Our target was a bacterial DUF2089 domain-containing protein, or possibly one domain of it.

Target sequence: MKIYPMPTFCPACGGQVRVSGLICANPECRTEIRGEYAPNEFALLPPEQLEFMRLYIKTRGNLRKVGGILGVSYPTVISRFNGMLRTLGYEDMEEEPEPSSGPSAEEKEAVLAALEKGEISAAEAAERLRGLKRR

Starting minibinder: SYPNVVERLYENFKKQIIRLARALIKAKEKGDDELIVSIVRRVLFLYDNELPMVLSVEPAAEEKGSDEDKVEAKVKEVIENMNSLLEIIDLLLN

A model of the two together, with the target as the first chain:
Amino acid sequence: MKIYPMPTFCPACGGQVRVSGLICANPECRTEIRGEYAPNEFALLPPEQLEFMRLYIKTRGNLRKVGGILGVSYPTVISRFNGMLRTLGYEDMEEEPEPSSGPSAEEKEAVLAALEKGEISAAEAAERLRGLKRR
Amino acid sequence: SYPNVVERLYENFKKQIIRLARALIKAKEKGDDELIVSIVRRVLFLYDNELPMVLSVEPAAEEKGSDEDKVEAKVKEVIENMNSLLEIIDLLLN
Repeated sequence: MKIYPMPTFCPACGGQVRVSGLICANPECRTEIRGEYAPNEFALLPPEQLEFMRLYIKTRGNLRKVGGILGVSYPTVISRFNGMLRTLGYEDMEEEPEPSSGPSAEEKEAVLAALEKGEISAAEAAERLRGLKRR
Repeated sequence: SYPNVVERLYENFKKQIIRLARALIKAKEKGDDELIVSIVRRVLFLYDNELPMVLSVEPAAEEKGSDEDKVEAKVKEVIENMNSLLEIIDLLLN
């Protein structure tokens, strides 16, 4: 049986792909899961950015080592790292230096503690955090 | 037995997401970008492993009748709760 890497884009139009089915790899189980599922954003990275992510993880975040392995300058490594963050949707978080008057860690912990104890649902916890952010 | 499976999957997922949420709060306070990326990667990994397992749960044969509606409603509820946990991570991240 041939097992191919999951495509990261539609070969006909270049658009985003969805997963329509999964099969448990355990030959004793083989449960089929059908539906429409979105792969996570890491699975949709172009091959070169996925390899960069692997190196980043293998080097435990040491971008200088990543540059050494790839044979490129440190500014190039930073540019590639930022490009990967942009592809993942993370670009707007890197150096916004005023996390100014957002909710305190204590307020956030209170919401998480209530959720952990089962006193509120996950939806209620999200609503409380949303409300704290607006203040 | 199998209605408990969906609840057990969710409770384990919730526990792990809360632990990562606490770690994310601390990582953001320190500006530790490498740790932040690592935490987000773990959140997404947990979600990707959990969702297919929740979707694959089927009612036991002796629970036929209106059990398919009950199982479907419970699965939908758990998926909504899992998505709410991801929103919590997003709100803490941003």

Every structure and binding outcome that follows came from computation rather than experiment.

## Candidate 1

Following A21G+V37A+L92I, the binder was predicted to bind far more strongly. The starting design had no reliable placement on the target, and now we had one. In binder helix 3, I92 lay against target K108 and L112 and made a backbone hydrogen bond to K108. G21, in helix 1, just grazed target L112, while A37, in helix 2, rested on target P75. Smaller residues at 21 and 37 may have let the surfaces approach, but the three mutations came together and share the credit. This became the parent sequence.

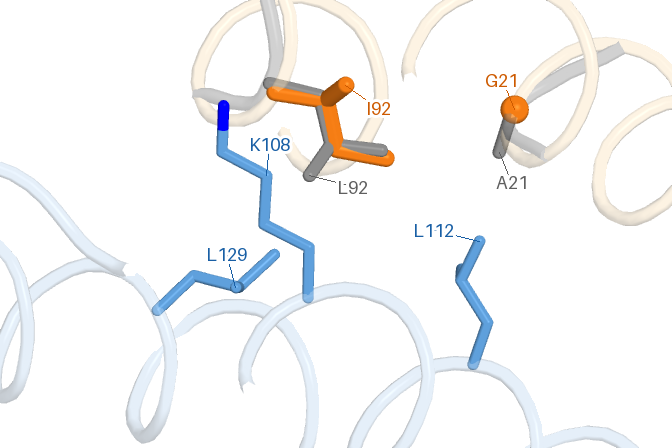
L92I and A21G near target K108, L112 and L129, with the old binder laid onto the new pose; old side chains are gray, new ones orange and target residues blue. Each close-up shows one of several predicted models, with close polar atoms joined by dashes; the discussion ignores those that don't recur across predictions.

## Candidate 2

Next came Y10D+I25T+N81S+I92M, and the predicted verdict was a large loss. No dependable complex emerged. In the parent, binder Y10 and N81 had only brushed target A122, but I25 had sat against target A105 and K108, and I92 against K108 and L112. A polar threonine and a flexible methionine plausibly fitted those spots less well than isoleucine.

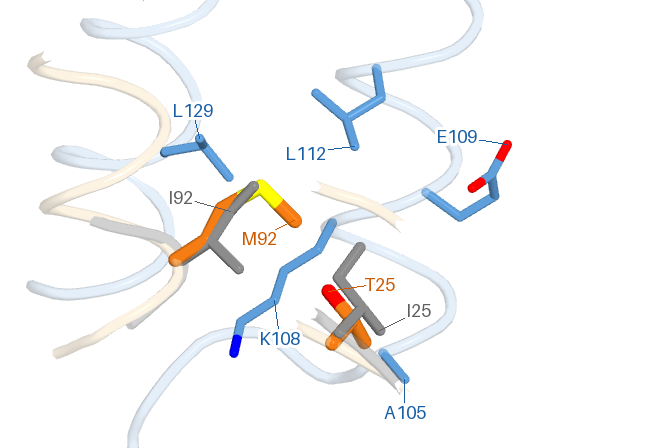
I92M and I25T laid onto the parent's pose, near target A105, K108 and L112.

## Candidate 3

With K28L+D67S+N81G, predicted binding suffered badly, and the placement became uncertain. Binder K28 had been close to target K108, so removing its positive charge might have relieved a repulsion. Binder D67 had no lasting contact, and N81 hardly any. Glycine may have destabilized helix 3, but the contacts themselves did not explain the result.

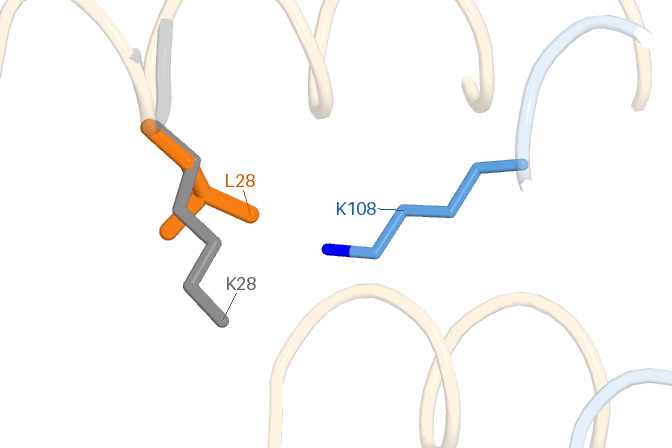
K28L laid onto the parent's pose, beside target K108.

## Candidate 4

Adding I18V+E87W+I88L+L91W was expected to make binding much weaker, and it left no credible pose. All four binder positions had touched the target: I18 at L115 and E116, I88 at A122, A125, A126 and L129, and L91 at A126, L129 and R130. Binder E87 had met target A126 and formed a salt bridge with R130. Tryptophan cannot make that bridge, and two large rings may have crowded a surface rich in alanine.

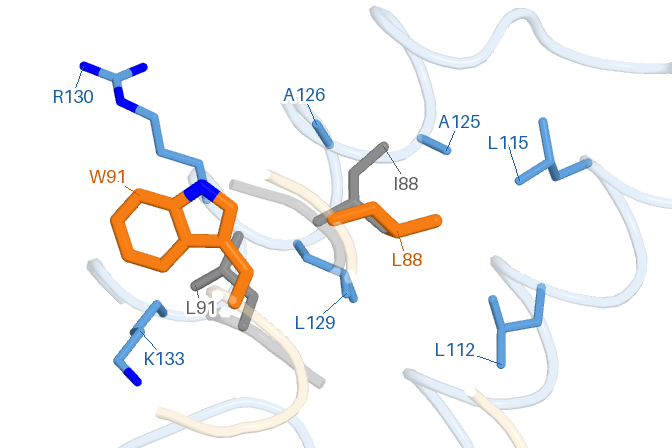
I88L and L91W with target residues including A125, A126, L129 and R130.

## Candidate 5

Compared with the parent sequence, N4M+L35R+E62I showed a large loss of predicted affinity. None of these binder positions had consistently touched the target, yet the complex could no longer be placed reliably. Arginine in place of a helix 2 leucine might have disturbed the binder's own fold, though that is only a guess.

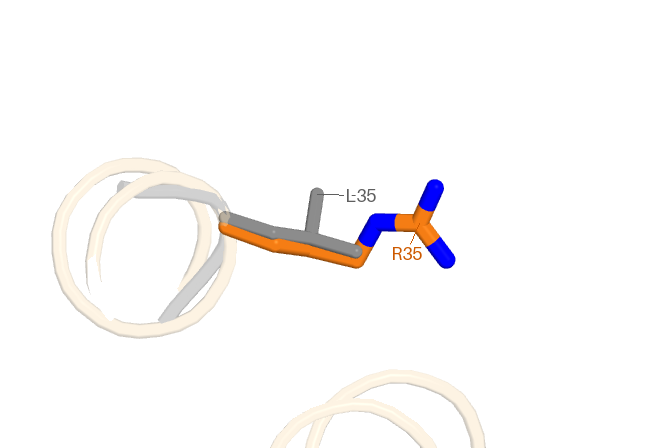
L35R laid onto the parent's pose, with no target residue close enough to draw.

## Candidate 6

The I18L+L44F+I88T+L91K variant was dropped, with far worse predicted binding and no settled pose. Binder L44 had been outside the interface, and I18L reshaped a side chain resting on target L115 and E116. The likelier trouble lay in helix 3, where threonine and lysine brought polarity to the greasy patch around target A126 and L129. Lysine also put a positive charge near target R130.

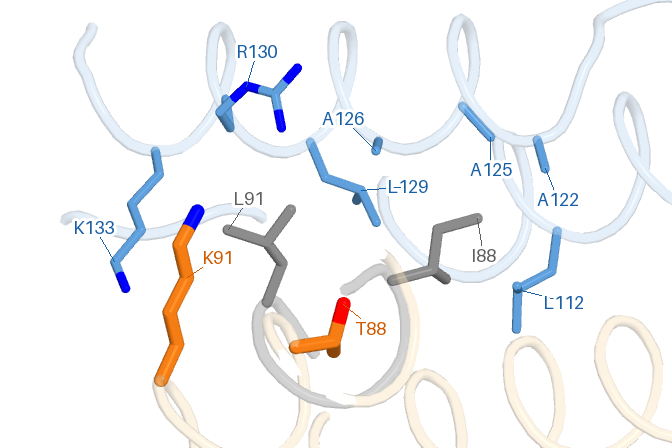
I88T and L91K laid onto the parent's pose, near target A126, L129 and R130.

## Candidate 7

Following E29A+A37S+E87Q+L91Q, modelled binding was far weaker, without a trustworthy complex. Binder E29 had leaned on target A105, and binder A37 on target P75. The two glutamines removed the charge facing target R130 and the leucine covering target L129. These were modest changes in size, so the lost charge and hydrophobicity may have mattered more.

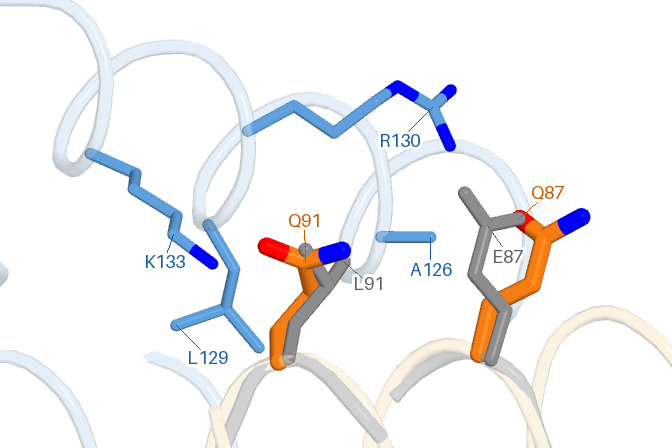
L91Q and E87Q laid onto the parent's pose, near target A126, L129 and R130.

## Candidate 8

Then came D33K+A60Q+K70R, and the predicted verdict was a gain. Binder D33, in helix 2, had only skimmed target P75. As the pose shifted, K33 reached target E94 and formed a salt bridge. Binder positions 60 and 70 made no lasting contact before or after. The new charge pair was a plausible explanation, although it was not tested alone. This candidate became the parent sequence.

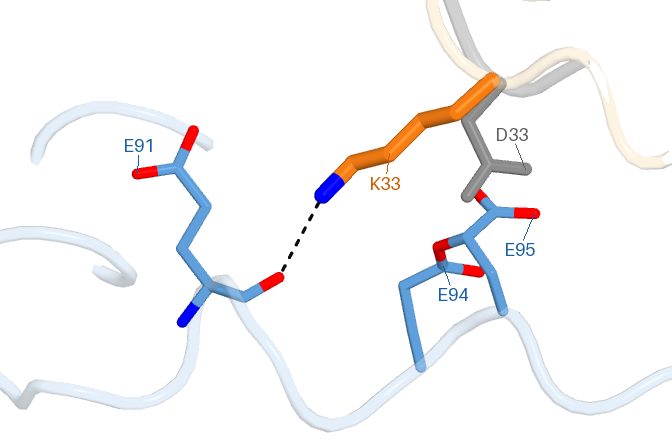
D33K near target E91, E94 and E95, with the old binder laid onto the new pose.

## Candidate 9

With N81T+L85I+E87W, predicted binding fell sharply and the pose became unreliable. Binder L85 had rested on target A122, which N81 touched lightly. Both replacements branch close to the backbone, which helices tend to dislike. Tryptophan at 87 again removed the acid that had paired with target R130.

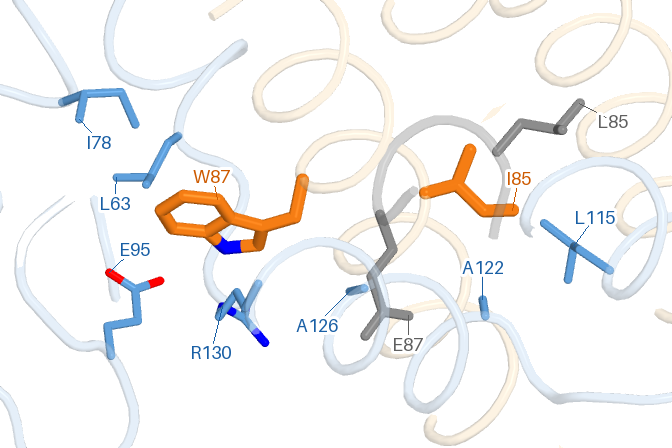
E87W and L85I with target residues including A122, A126 and R130.

## Candidate 10

Adding K28M+K33Q+V40L+L91E was expected to weaken binding greatly, and no convincing complex remained. Binder V40 had no regular contact. K28M removed the like charge near target K108, but K33Q gave up the bridge to target E94. Glutamate at 91 might have paired with target R130, yet it probably covered target A126 and L129 poorly.

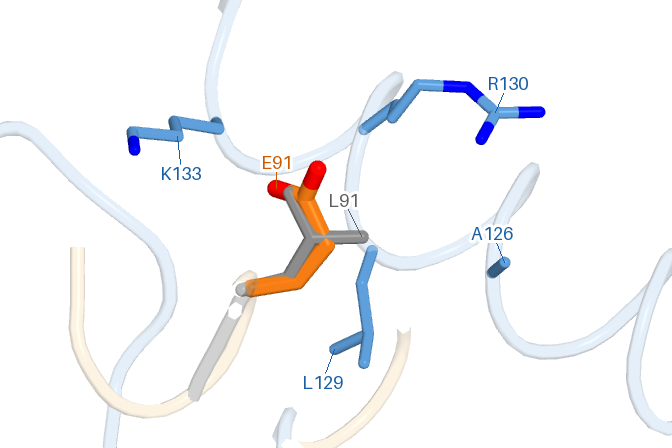
L91E laid onto the parent's pose, near target A126, L129 and R130.

## Candidate 11

Relative to the parent sequence, N4M+G21A+L44E showed a large drop in predicted affinity. Here we still had a pose, though a shifted one. Binder positions 4 and 44 stayed out of contact. The restored A21 pressed on target L112, and binder L91 gained target K133. However, binder E29 left target A105, I92 lost its hydrogen bond to target K108, and K28 moved away from that lysine. The extra methyl may have nudged the helices apart, though L44E could also have contributed.

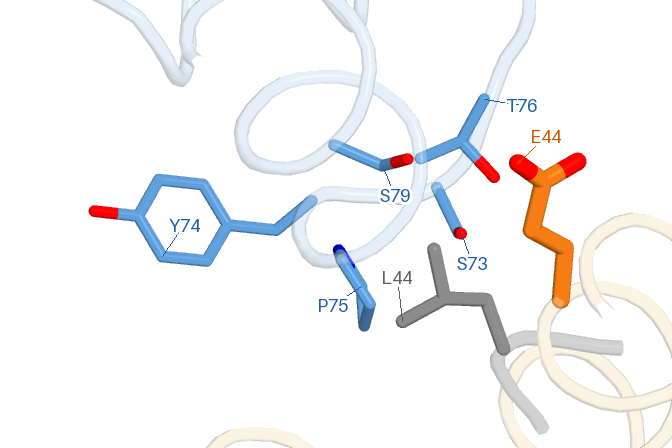
L44E with nearby target residues, including Y74, P75 and T76.

## Candidate 12

The G21K+R22S+L86F variant was set aside, predicted to bind far worse and lacking a clear placement. Binder R22 had bridged both E109 and E116 on the target, which serine is too short and neutral to do. Lysine at 21 put a long, charged chain where glycine had just met target L112. Binder L86 had made no stable contact.

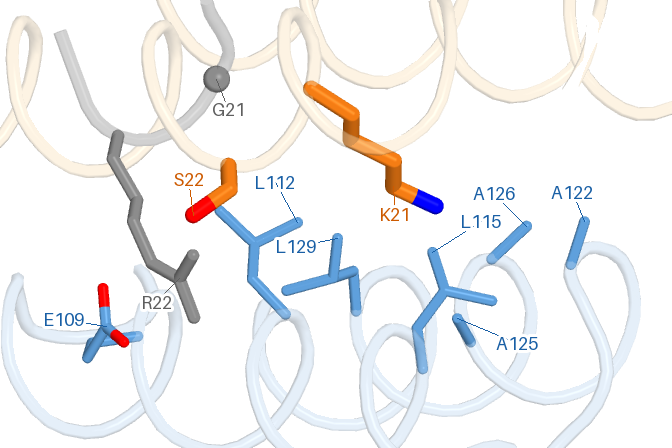
R22S and G21K laid onto the parent's pose, near target E109, L112 and L115.

## Candidate 13

Following I25V+D90E+L91Y, the binder was predicted to bind much more weakly, with its position unresolved. Binder D90 had not engaged the target. Valine shortened the side chain against target A105 and K108, while tyrosine replaced the leucine on target A126, L129 and R130 with a broad ring. Shape, as well as hydrophobicity, seemed to count.

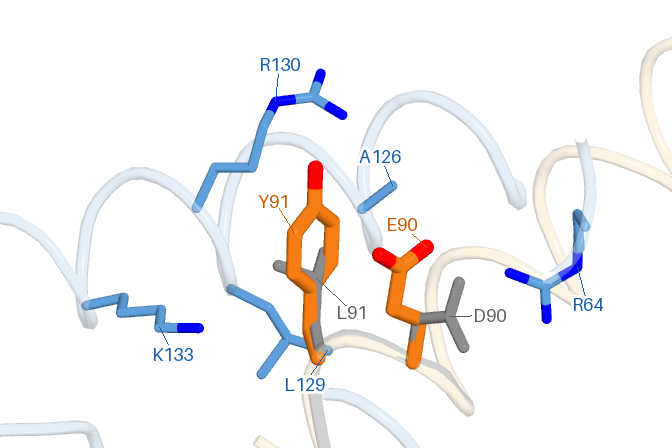
L91Y and D90E laid onto the parent's pose, near target A126, L129 and R130.

## Candidate 14

For I25W+E29I+L85I+I88V, the computed verdict was a large loss, with no reliable pose. Binder positions 25 and 29 had both met target A105, where tryptophan may have been too bulky. In helix 3, L85I altered the contact with target A122, and I88V trimmed a side chain that had spanned target A122 to L129.

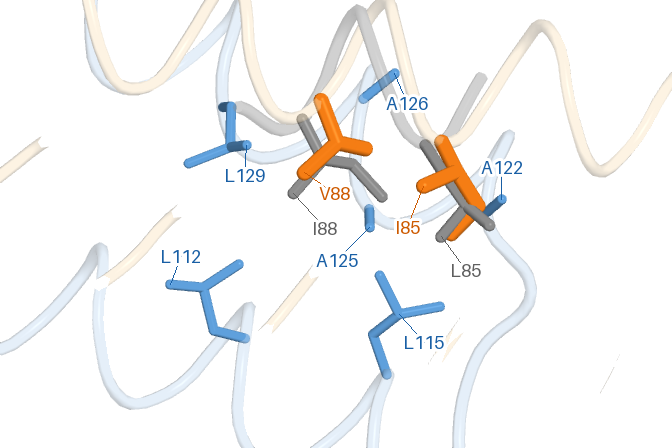
I88V and L85I with target residues including A122, A125, A126 and L129.

## Candidate 15

With I25E+V40I+E87D, predicted binding suffered heavily and the placement was again doubtful. Binder V40 had been out of contact, and aspartate at 87 kept the negative charge facing target R130. I25E was the more drastic change, putting an acid where isoleucine had covered target A105 and K108, with the acidic target E109 nearby.

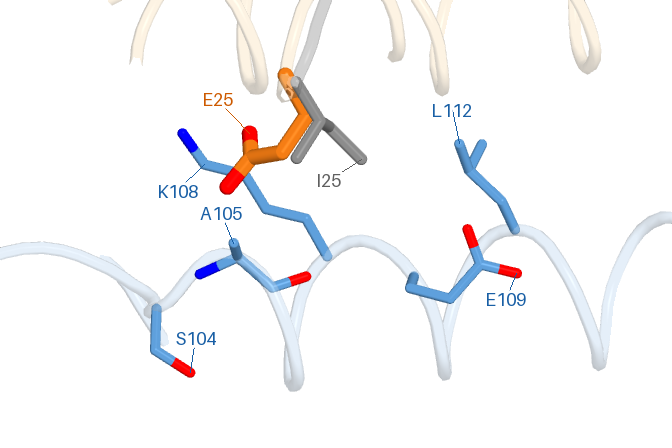
I25E laid onto the parent's pose, near target A105, K108 and E109.

## Candidate 16

Adding N4M+M53R+E87D+L93A was expected to make binding tighter. Binder D87 gave up the contact with target A126 but kept the salt bridge to R130, and binder K28 no longer sat close to target K108. Positions 4, 53 and 93 had no lasting contact either way, so the source of the gain was unclear. Still, E87D and N4M were evidently tolerable, which pointed toward their companions in the earlier losses. This became the parent sequence.

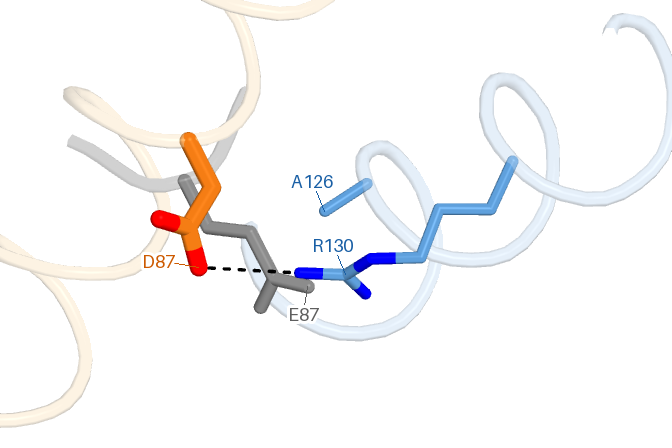
E87D with target A126 and R130.

## Candidate 17

Against the parent sequence, K30A+K64R+D67S showed essentially no change in predicted affinity. The pose shifted, but none of these binder positions held a target contact before or after. We kept the parent.

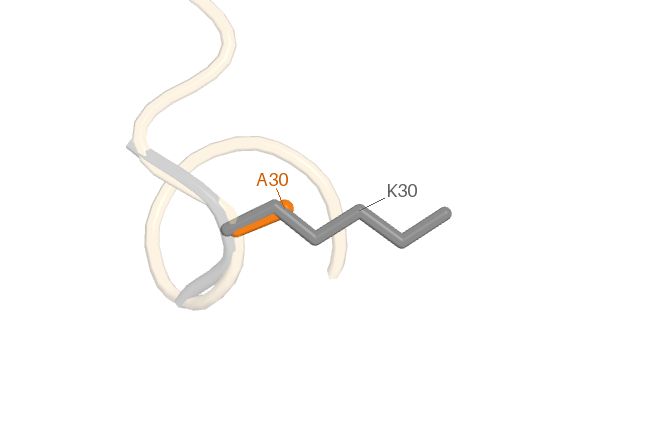
K30A with the old binder laid onto the new pose and no target residue close enough to draw.

## Candidate 18

The K14Y+L85I+L91V variant was dropped, with far poorer predicted binding and no dependable complex. Binder K14 had lain along target L115, and binder L85 on target A122. Valine at 91 may have been too short to span target A126, L129 and R130, though the other mutations could equally have hurt.

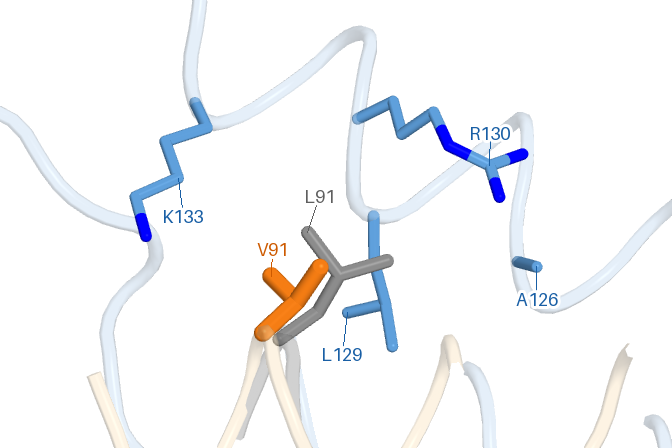
L91V laid onto the parent's pose, near target A126, L129 and R130.

## What the predictions favored

The best design was candidate 16, which also carried the mutations of candidates 1 and 8. It had a confidently modelled interface and far better predicted binding than the start.

Final sequence: SYPMVVERLYENFKKQIIRLGRALIKAKEKGDKELIASIVRRVLFLYDNELPRVLSVEPQAEEKGSDEDRVEAKVKEVIENMNSLLDIIDLIAN

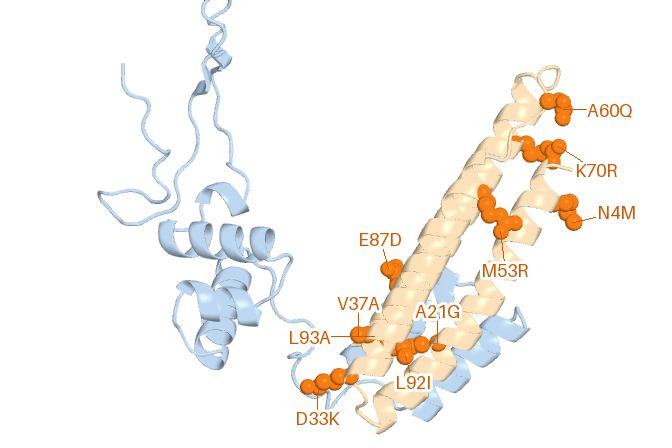
The final complex, with the target pale blue, the binder pale orange and side chains that differ from the start as orange spheres.

Binder helices 1 and 3 carried the interface. The predictions favored medium-sized aliphatic side chains at its center: binder I18 on target L115 and E116, I25 on A105 and K108, L85 on A122, I88 across A122 to L129, L91 on A126, L129 and R130, and I92 on K108 and L112. Binder K14, E29 and S84 added contacts, and I92 and N94 made backbone hydrogen bonds to target K108 and K133, respectively.

Around that center, the predictions favored complementary charges: arginine at binder 22 for target E109 and E116, and an acid at 87 for target R130. Binder K33's bridge to target E94 was not among the final contacts, so it seemed less central. Glycine looked the safest choice at binder 21, beside target L112.

The things to avoid were polar, charged or aromatic replacements in the hydrophobic center, and the loss of those two charge pairings. Even conservative swaps in that center appeared only in candidates with weaker predicted binding. Since mutations always came in groups, each of these preferences remains an inference.